# Mutating an antibody against a DUF1642 domain

A tryptophan sits on a strand of the target, a DUF1642 domain-containing protein from Bacteroidota, in a site that also holds a methionine, a phenylalanine and many acidic residues. The binder is an antibody Fv. Every structure and binding outcome here comes from computational prediction, with nothing measured.

Target: MVKITDLKVGDVVRVIDEGIERDGIVEELSREDNMACVFNGVQEFWYTPEEIIPVPLTEKELLMLGFERENTEDGVKYMRGPFRVLVHDPGNYTKLDVWYREDRRHFEHPLYVHELQNHYLQMTKVPLEKPLTQ

Starting design: VH: QVQLVQSGAEVKKPGASVKVSCKASGYRFTYSIIHWVRQAPGQRPEWMGWIERYRGKIKYSQKFQDRVNLTRDTSASTVFMELINLRFEDTAIYYCIRNGTRDPWGQGTLVTVSS VL: EIVLTQSPLSLPVTLGQPASISCRSSQDLLLRGGNSYLNWFQQRPGQSPRRLIYKVSNLFSGVPDRFSGSGSGTDFTLRISRVEAEDIGVYYCMQVRGLRFTFGQGTRLEIK

The two are predicted to dock like this:
């Protein structure tokens, strides 16, 4: 369960929609009502925190966000312009380095996609969002 | 397909109350914000409030908060709007609307307040 | 509170001619990806509301393509390219931002 206060517009999440998990993008937030408006692949609906699931960060999500993969001696590197994510053990997303120019951060725990989106924004000052198809 | 079916028209005296039902059907039951909107003759529609069907969370507009009561019966996929201490200006068609940006309105329930 | 202001409030037109209805929002309705939650609906005399357009420019199923919507930010327009007799009625813009519905005053479309 995700807290509405941890989300921003443009964050990638999953929602429980009729017992089915769907990937979604946060369109609007209401802290007053403790709900988020999420485009669930069909249309925009308002969900409670109990209906919103954070998305674990893996290769699929990095590629979906426009990162390009490169094998290196130190692990697998994912690049989006000057922003970099290094996965030291291929397939093991519990240890990552993330950096943008001189700003480098190390994590000894898995990240969620929305957490990477937060770091990207903080480090680059530009939002990291899934490309829109409409 | 999502459908919202409302209870039938009602005639009430001033000072009475009315309870309008809205039954949701379709395969999308996991989100259930139901809005209530009314439209008096010749007027624009106005928002009254919403109820979240699963947990019963409620928000009322300030205009109606002292006279409207929203409830639900989750086993019947039904929500209810009760308006108390009816006045002549409460004569209107009352609609339920689901929280999706493209969802249909209920068919409407005419409530007539006359002496 | 977001206020929607429509103009004109009364619009007499000749059959076969175009019609345009304006809706102005007191607040910017622009959201992620350039979308705005600005809808249009039609209410024929004695009937329930009929949905026309969602998110500024998207037609609901069954709505003739002579209807179109445009605009962004605070200024939005509903157009009918060729008015037909069945188009008589009142047209409303509405917005749904923040789990709140607000509505324009309505524009009454009448045939001259």
């Amino acid at each position: 369960m995700v807290k509405i206060t941890d989300l921003k517009v443009g964050d990638v999440v999953r929602v429980i929609d009729e017992g089915i998990e769907r990937d979604g993008i946060v369109e609007e937030l209401s802290r007053e009502d403790n709900m988020a408006c999420v485009f669930n692949g069909v249309q925009e609906f308002w969900y409670t925190p109990e209906e919103i699931i954070p998305v674990p960060l893996t290769e699929k999500e990095l590629l979906m966000l426009g990162f390009e993969r490169e094998n290196t001696e130190d692990g697998v590197k994912y690049m989006r312009g000057p922003f970099r994510v290094l996965v030291h053990d291929p397939g093991n997303y519990t240890k990552l380095d993330v950096w943008y120019r001189e700003d480098r951060r190390h994590f000894e725990h898995p990240l969620y996609v929305h957490e990477l989106q937060n770091h990207y924004l903080q480090m680059t000052k530009v939002p990291l969002e899934k490309p829109l198809t409409q | 397909q999502v459908q919202l079916v409302q209870s039938g028209a009602e005639v009430k005296k001033p000072g009475a109350s009315v309870k309008v039902s809205c039954k949701a059907s379709g395969y999308r039951f996991t989100y259930s914000i139901i809005h209530w909107v009314r439209q008096a003759p010749g007027q624009r529609p106005e928002w009254m409030g919403w109820i979240e069907r699963y947990r019963g969370k409620i928000k009322y507009s300030q205009k109606f908060q002292d006279r409207v009561n929203l409830t639900r019966d989750t086993s019947a996929s039904t929500v209810f709007m009760e308006l108390i201490n009816l006045r002549f200006e409460d004569t209107a068609i009352y609609y339920c609307i689901r929280n999706g940006t493209r969802d249909p309105w209920g068919q409407g329930t005419l409530v007539t307040v006359s002496s | 509170e977001i206020v929607l202001t429509q103009s004109p409030l009364s619009l007499p037109v000749t059959l076969g001619q175009p019609a345009s209805i304006s809706c102005r929002s007191s607040q910017d309705l622009l959201l992620r990806g350039g979308n705005s939650y600005l809808n249009w609906f039609q209410q024929r005399p004695g009937q329930s509301p009929r949905r026309l357009i969602y998110k500024v420019s998207n037609l609901f199923s069954g709505v003739p393509d002579r209807f179109s919507g445009s605009g962004s930010g605070t200024d939005f327009t509903l157009r009918i390219s060729r008015v037909e007799a069945e188009d008589i009625g009142v047209y409303y813009c509405m917005q749904v931002r923040g789990l709140r519905f607000t509505f324009g005053q309505g524009t009454r479309l009448e045939i001259k």

H: and L: mark the antibody's heavy and light chains, each numbered sequentially; unprefixed residues belong to the target. Each step mutates the reference, the best design so far, and is compared with it.

## Step 1

The mutations are H: arginine 55 to lysine, H: glycine 100 to methionine and L: tyrosine 37 to arginine. H:Arg55 forms a salt bridge with Glu50, H:Gly100 grazes Gln43 through Phe45, and L:Tyr37 rests against Glu44.

With these applied, predicted binding strengthens, and the variant becomes the reference. H:Lys55 keeps the bridge, H:Met100 finds no steady partner, and L:Arg37 pairs with Glu27, Glu28 and Glu44. A positive charge among glutamates is a plausible explanation, though no mutation is tested alone.

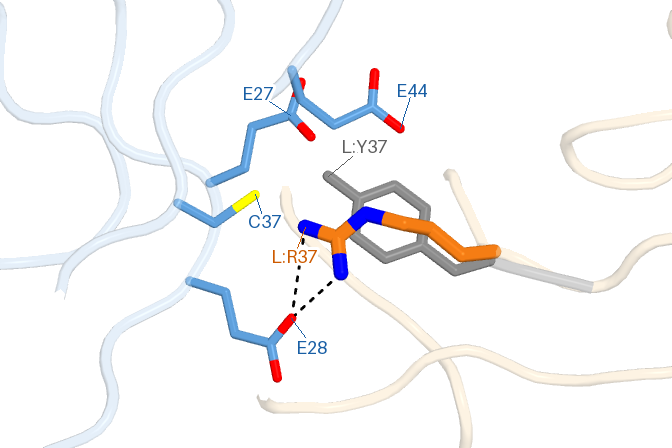
L: tyrosine 37 to arginine beside Glu27, Glu28 and Glu44, with the old side chain gray, the new one orange and target residues blue. Only one of the repeated predictions is pictured each time, with dashes for its possible hydrogen bonds; the text counts only contacts that most of the models share.

## Step 2

This step changes L: leucine 31 to phenylalanine, L: arginine 97 to leucine and L: leucine 99 to phenylalanine. L:Leu31 touches Glu28, L:Arg97 pairs with that glutamate, and L:Leu99 lies against Asp33, Met35 and Trp46.

For predicted binding, the set is severely detrimental. The variant has no reliable placement, so its contacts cannot be read. Lost charge pairing or crowding by the rings could be responsible.

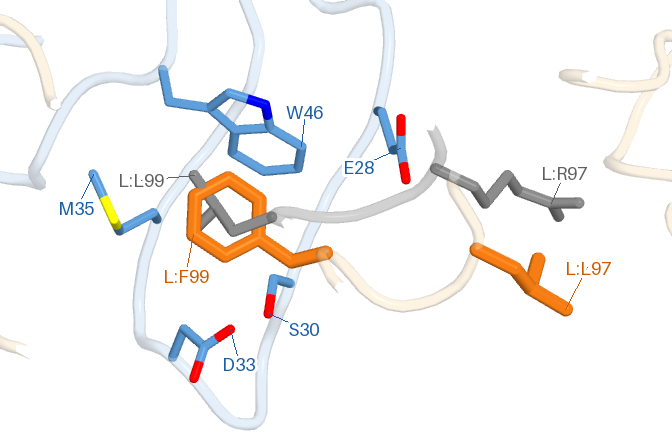
L: leucine 99 to phenylalanine and L: arginine 97 to leucine, with Glu28, Asp33, Met35 and Trp46.

## Step 3

Here the mutations are H: threonine 30 to serine, H: arginine 98 to proline and L: leucine 99 to tyrosine. H:Thr30 brushes Asp17 and Glu18, H:Arg98 leans on Phe45, and L:Leu99 meets Asp33, Met35 and Trp46.

In silico, affinity falls far below the reference. Neither new heavy-chain residue holds a contact, and L:Tyr99 trades Met35 for Ser30. Proline may also distort the base of CDR-H3, since it restricts the backbone.

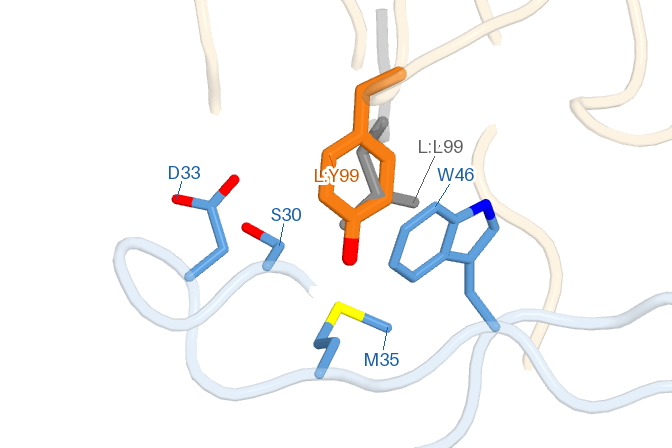
L: leucine 99 to tyrosine, with Ser30, Asp33, Met35 and Trp46.

## Step 4

The variant carries H: arginine 98 to serine, L: glycine 98 to arginine and L: leucine 99 to isoleucine. H:Arg98 contacts Phe45, the L:Gly98 backbone hydrogen-bonds to Glu28, and L:Leu99 occupies its Met35–Trp46 patch.

The combination is predicted to be very harmful to binding, and no convincing complex emerges. Glycine permits close backbone approaches, which arginine might obstruct despite its suitable charge.

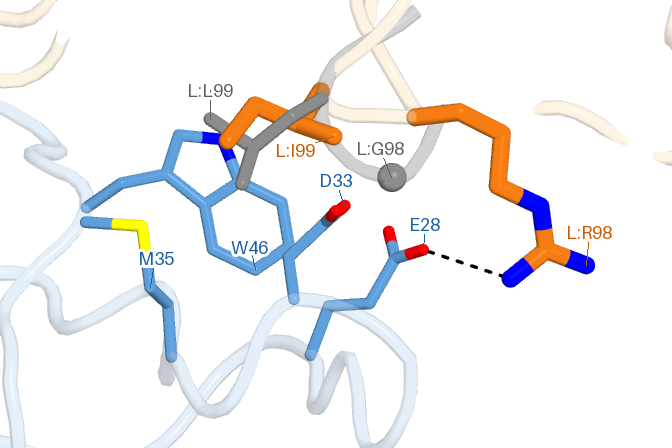
L: leucine 99 to isoleucine and L: glycine 98 to arginine, with Glu28, Asp33, Met35 and Trp46.

## Step 5

The mutations are L: arginine 37 to phenylalanine, L: arginine 97 to tyrosine and L: leucine 99 to glutamine. L:Arg37 bridges to Glu27, Glu28 and Glu44, L:Arg97 to Glu28, and L:Leu99 sits on Asp33, Met35 and Trp46.

The modelled interface is plausibly much less stable, with no dependable binding orientation. Stripping positive charge from the glutamate cluster while making position 99 polar probably costs both attraction and hydrophobic packing.

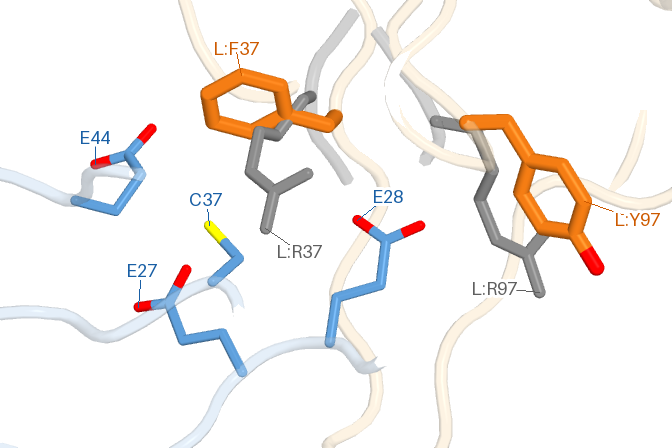
L: arginine 37 to phenylalanine and L: arginine 97 to tyrosine, overlaid on the earlier pose near Glu27, Glu28 and Glu44.

## Step 6

This step combines H: lysine 57 to serine, L: arginine 32 to leucine and L: leucine 99 to isoleucine. H:Lys57 hydrogen-bonds to the Asp33 backbone, L:Arg32 lies on Val9 and Ile25, and L:Leu99 touches Asp33, Met35 and Trp46.

Assessed against the target, the variant shows a large loss in predicted affinity. Its position is uncertain. Serine may be too short to reach Asp33, and isoleucine branches nearer the backbone than leucine, which could alter the fit.

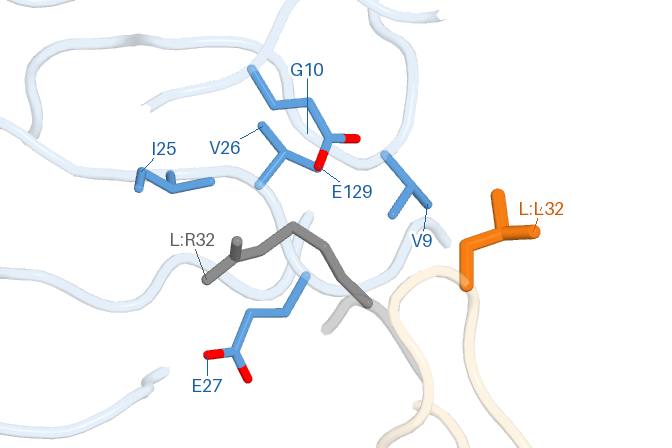
L: arginine 32 to leucine, overlaid on the earlier pose near Val9, Ile25 and Glu27.

## Step 7

The changes are H: tyrosine 31 to isoleucine, H: lysine 57 to serine and L: leucine 99 to proline. H:Tyr31 only skims Trp46 and Glu51, while H:Lys57 and L:Leu99 both contact Asp33.

With these applied, contact with the target is expected to weaken sharply. The model settles on no trustworthy arrangement. As in step 6, two neighbors of Asp33 change together, so their effects cannot be separated.

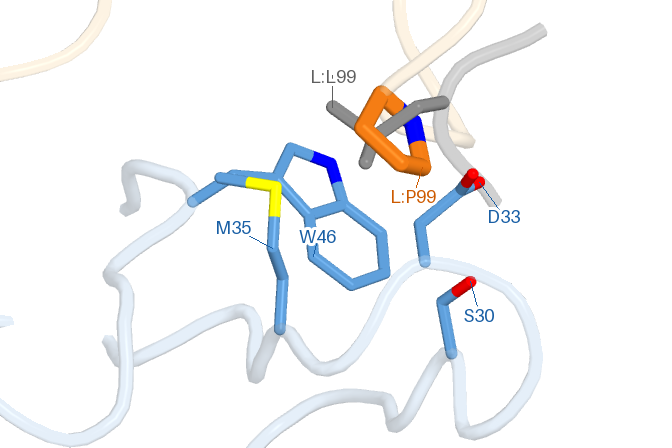
L: leucine 99 to proline, with Ser30, Asp33, Met35 and Trp46.

## Step 8

Here the mutations are H: threonine 101 to arginine, H: arginine 102 to lysine and L: leucine 99 to proline. H:Thr101 hydrogen-bonds to Glu44, H:Arg102 grazes Val42 and Gln43, and L:Leu99 covers Asp33, Met35 and Trp46.

As far as computed binding goes, the set is strongly detrimental. Yet H:Arg101 pairs with Glu28, H:Lys102 pairs with Glu44, and L:Pro99 keeps leucine's partners. Meanwhile H:Trp50, H:Lys57 and H:Lys59 lose contacts with the Glu32–Asp33 loop, which may outweigh the new salt bridges.

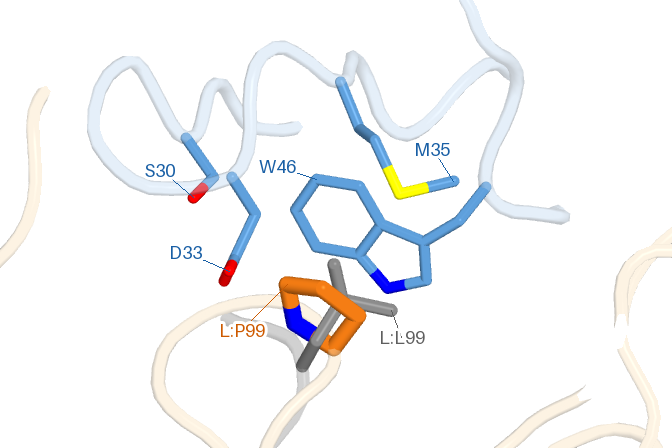
L: leucine 99 to proline, shown among Ser30, Asp33, Met35 and Trp46.

## Step 9

The variant has H: tyrosine 27 to asparagine, H: serine 32 to aspartate and L: leucine 31 to phenylalanine. Of the old residues, only L:Leu31 has a steady partner, Glu28.

In silico, affinity declines relative to the reference. L:Phe31 still meets Glu28 and the other two remain unengaged, but the antibody shifts, losing the H:Arg98 contact with Phe45 and the H:Asn99 bond to the Glu44 backbone. Added negative charge near an acidic surface may contribute.

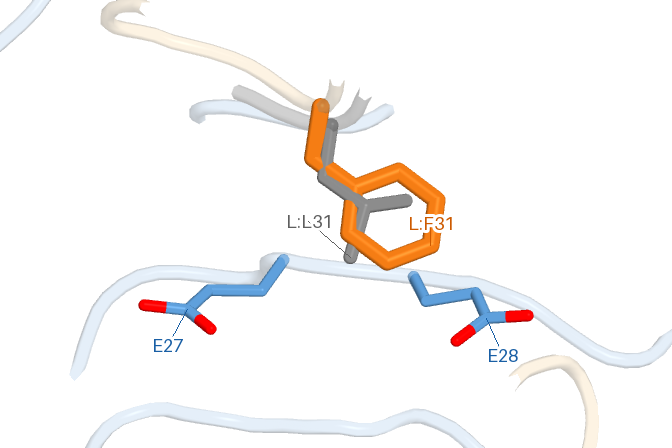
L: leucine 31 to phenylalanine, with Glu27 and Glu28.

## Step 10

The mutations are H: arginine 28 to histidine, H: tyrosine 31 to leucine and L: lysine 55 to serine. H:Arg28 hydrogen-bonds to the Glu18 backbone, H:Tyr31 skims Trp46 and Glu51, and L:Lys55 pairs with Glu44.

The combination is predicted to benefit binding, and it becomes the reference. The new residues make little or no contact, so their own interactions do not explain the gain. The antibody shifts: H:Ser32 hydrogen-bonds to Glu51, H:Ile33 reaches Trp46, and H:Glu52 meets Met35 and leaves the like-charged Glu51. Smaller side chains may permit this seating, despite losing the same Phe45 and Glu44 contacts as in step 9.

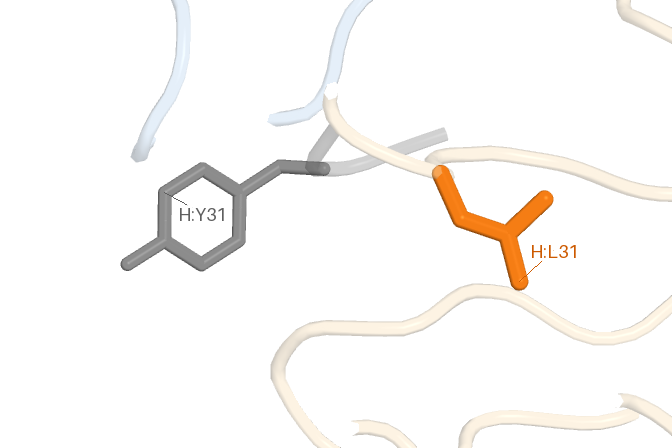
H: tyrosine 31 to leucine, with the old binder overlaid on the new pose and no target residue near enough to draw.

## Step 11

This step changes H: leucine 31 to arginine, H: tyrosine 54 to asparagine and H: aspartate 103 to glycine. H:Tyr54 spans Thr48, Glu50 and Glu51, hydrogen-bonding to the last; the others have no steady partner.

The modelled interface is plausibly far less stable. H:Arg31 gains salt bridges to Asp17 and Glu51, and H:Asn54 keeps the hydrogen bond but lacks the ring's packing. The antibody moves, and H:Trp50 and H:Glu52 leave Met35. Lost packing may matter more than added charge.

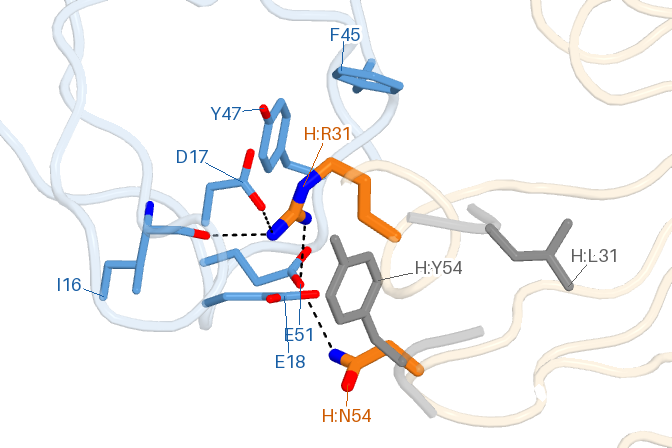
H: leucine 31 to arginine and H: tyrosine 54 to asparagine near Asp17, Phe45, Tyr47 and Glu51, with the old binder overlaid on the new pose.

## Step 12

The changes are H: leucine 31 to arginine, L: arginine 32 to phenylalanine and L: valine 96 to asparagine. Among the old residues, only L:Arg32 holds a contact, with Val9.

Against the target, this variant shows a steep loss in computed affinity. L:Phe32 keeps Val9, H:Arg31 makes only glancing contacts, and L:Asn96 makes no steady ones. Elsewhere, H:Ile33 leaves Trp46, H:Glu52 leaves Met35 and H:Tyr54 leaves Thr48, suggesting a looser heavy-chain fit.

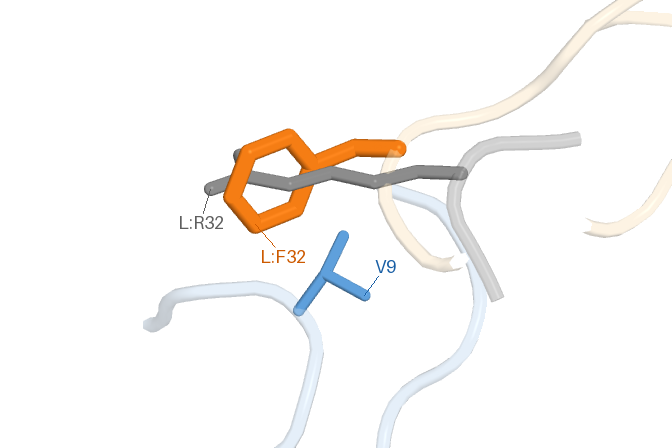
L: arginine 32 to phenylalanine, with Val9.

## Step 13

Here the mutations are H: histidine 28 to threonine, H: tyrosine 54 to asparagine and H: asparagine 99 to aspartate. H:His28 brushes Glu18 and Gly19, H:Tyr54 covers Thr48, Glu50 and Glu51, and H:Asn99 lies on Phe45 and Trp46, bonding to the latter's backbone.

With these applied, binding is predicted to weaken. H:Thr28 and H:Asn54 hold no steady contact, and H:Asp99 retains only Phe45. Aspartate lacks asparagine's side-chain hydrogen-bond donor, which may explain the missing Trp46 bond.

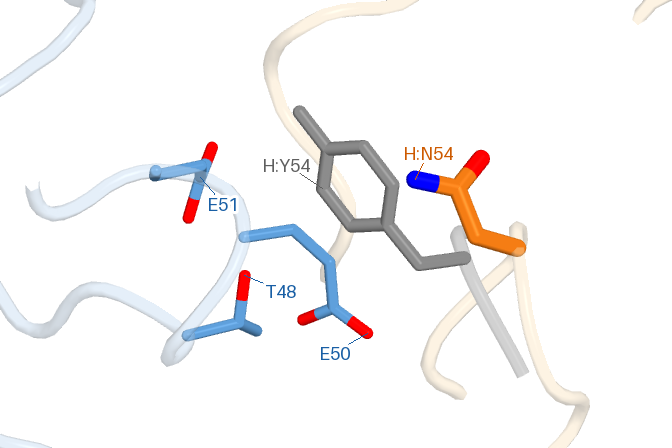
H: tyrosine 54 to asparagine, with Thr48, Glu50 and Glu51.

## Step 14

The variant carries H: serine 32 to aspartate, H: lysine 57 to asparagine and H: asparagine 99 to tyrosine. All three old residues form hydrogen bonds: H:Ser32 to Glu51, H:Lys57 to the Glu32–Asp33 backbone and H:Asn99 to the Trp46 backbone.

For predicted binding, the set is severely detrimental. The antibody shifts, the replacements only graze the target, and H:Ile33 loses Met35 and Trp46. Glu51 would probably repel the aspartate, and tyrosine may be too bulky to take asparagine's place.

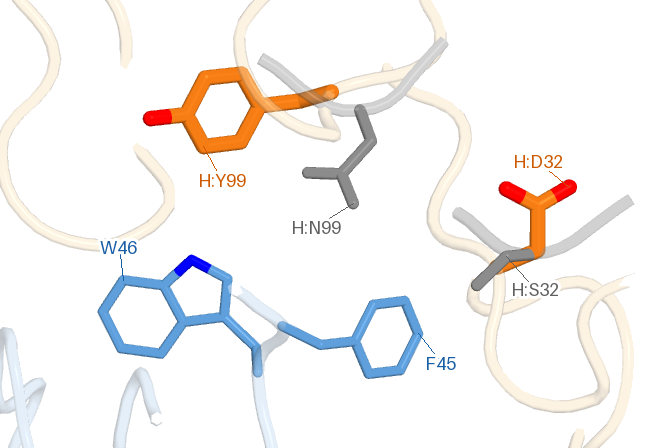
H: asparagine 99 to tyrosine and H: serine 32 to aspartate near Phe45 and Trp46, with the old binder overlaid on the new pose.

## What the predictions favor

The best design comes from step 10 and retains the step 1 mutations. It is predicted to bind far better than the start, with moderate confidence in its interface.

Final design: VH: QVQLVQSGAEVKKPGASVKVSCKASGYHFTLSIIHWVRQAPGQRPEWMGWIERYKGKIKYSQKFQDRVNLTRDTSASTVFMELINLRFEDTAIYYCIRNMTRDPWGQGTLVTVSS VL: EIVLTQSPLSLPVTLGQPASISCRSSQDLLLRGGNSRLNWFQQRPGQSPRRLIYSVSNLFSGVPDRFSGSGSGTDFTLRISRVEAEDIGVYYCMQVRGLRFTFGQGTRLEIK

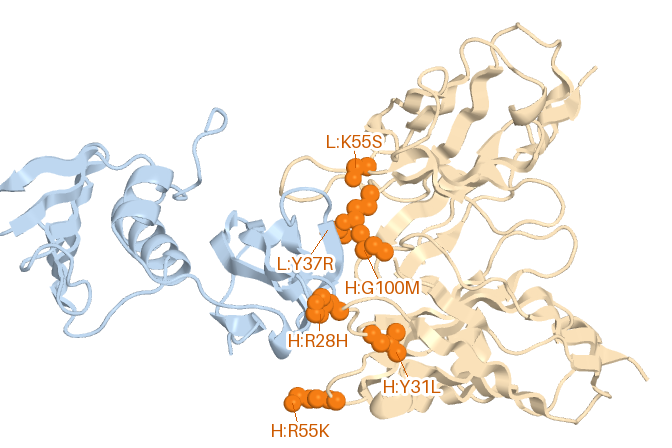
The whole final complex, with the target pale blue, the binder pale orange and side chains that differ from the start as orange spheres.

The predictions favor nonpolar packing on Met35, Phe45 and Trp46, supplied by H:Ile33, H:Trp50, H:Met100 and L:Leu99. Around this core they favor positive side chains: L:Arg37 for Glu28 and Glu44, H:Lys57 and H:Lys59 for Glu32 and Asp33, H:Lys55 for Glu50, and H:Arg98 and H:Arg102 for Glu18. Small residues at H:Ser32, H:Asn99 and L:Gly98 provide hydrogen bonds, while the H:Tyr54 ring covers Thr48, Glu50 and Glu51.

Because mutations always come in groups, individual preferences remain inferences. The predictions argue against replacing L:Leu99, shortening H:Lys57 or H:Tyr54, placing aspartate at H:32 or H:99, putting arginine at H:31, and gaining salt bridges at the expense of packing on Met35 and Trp46.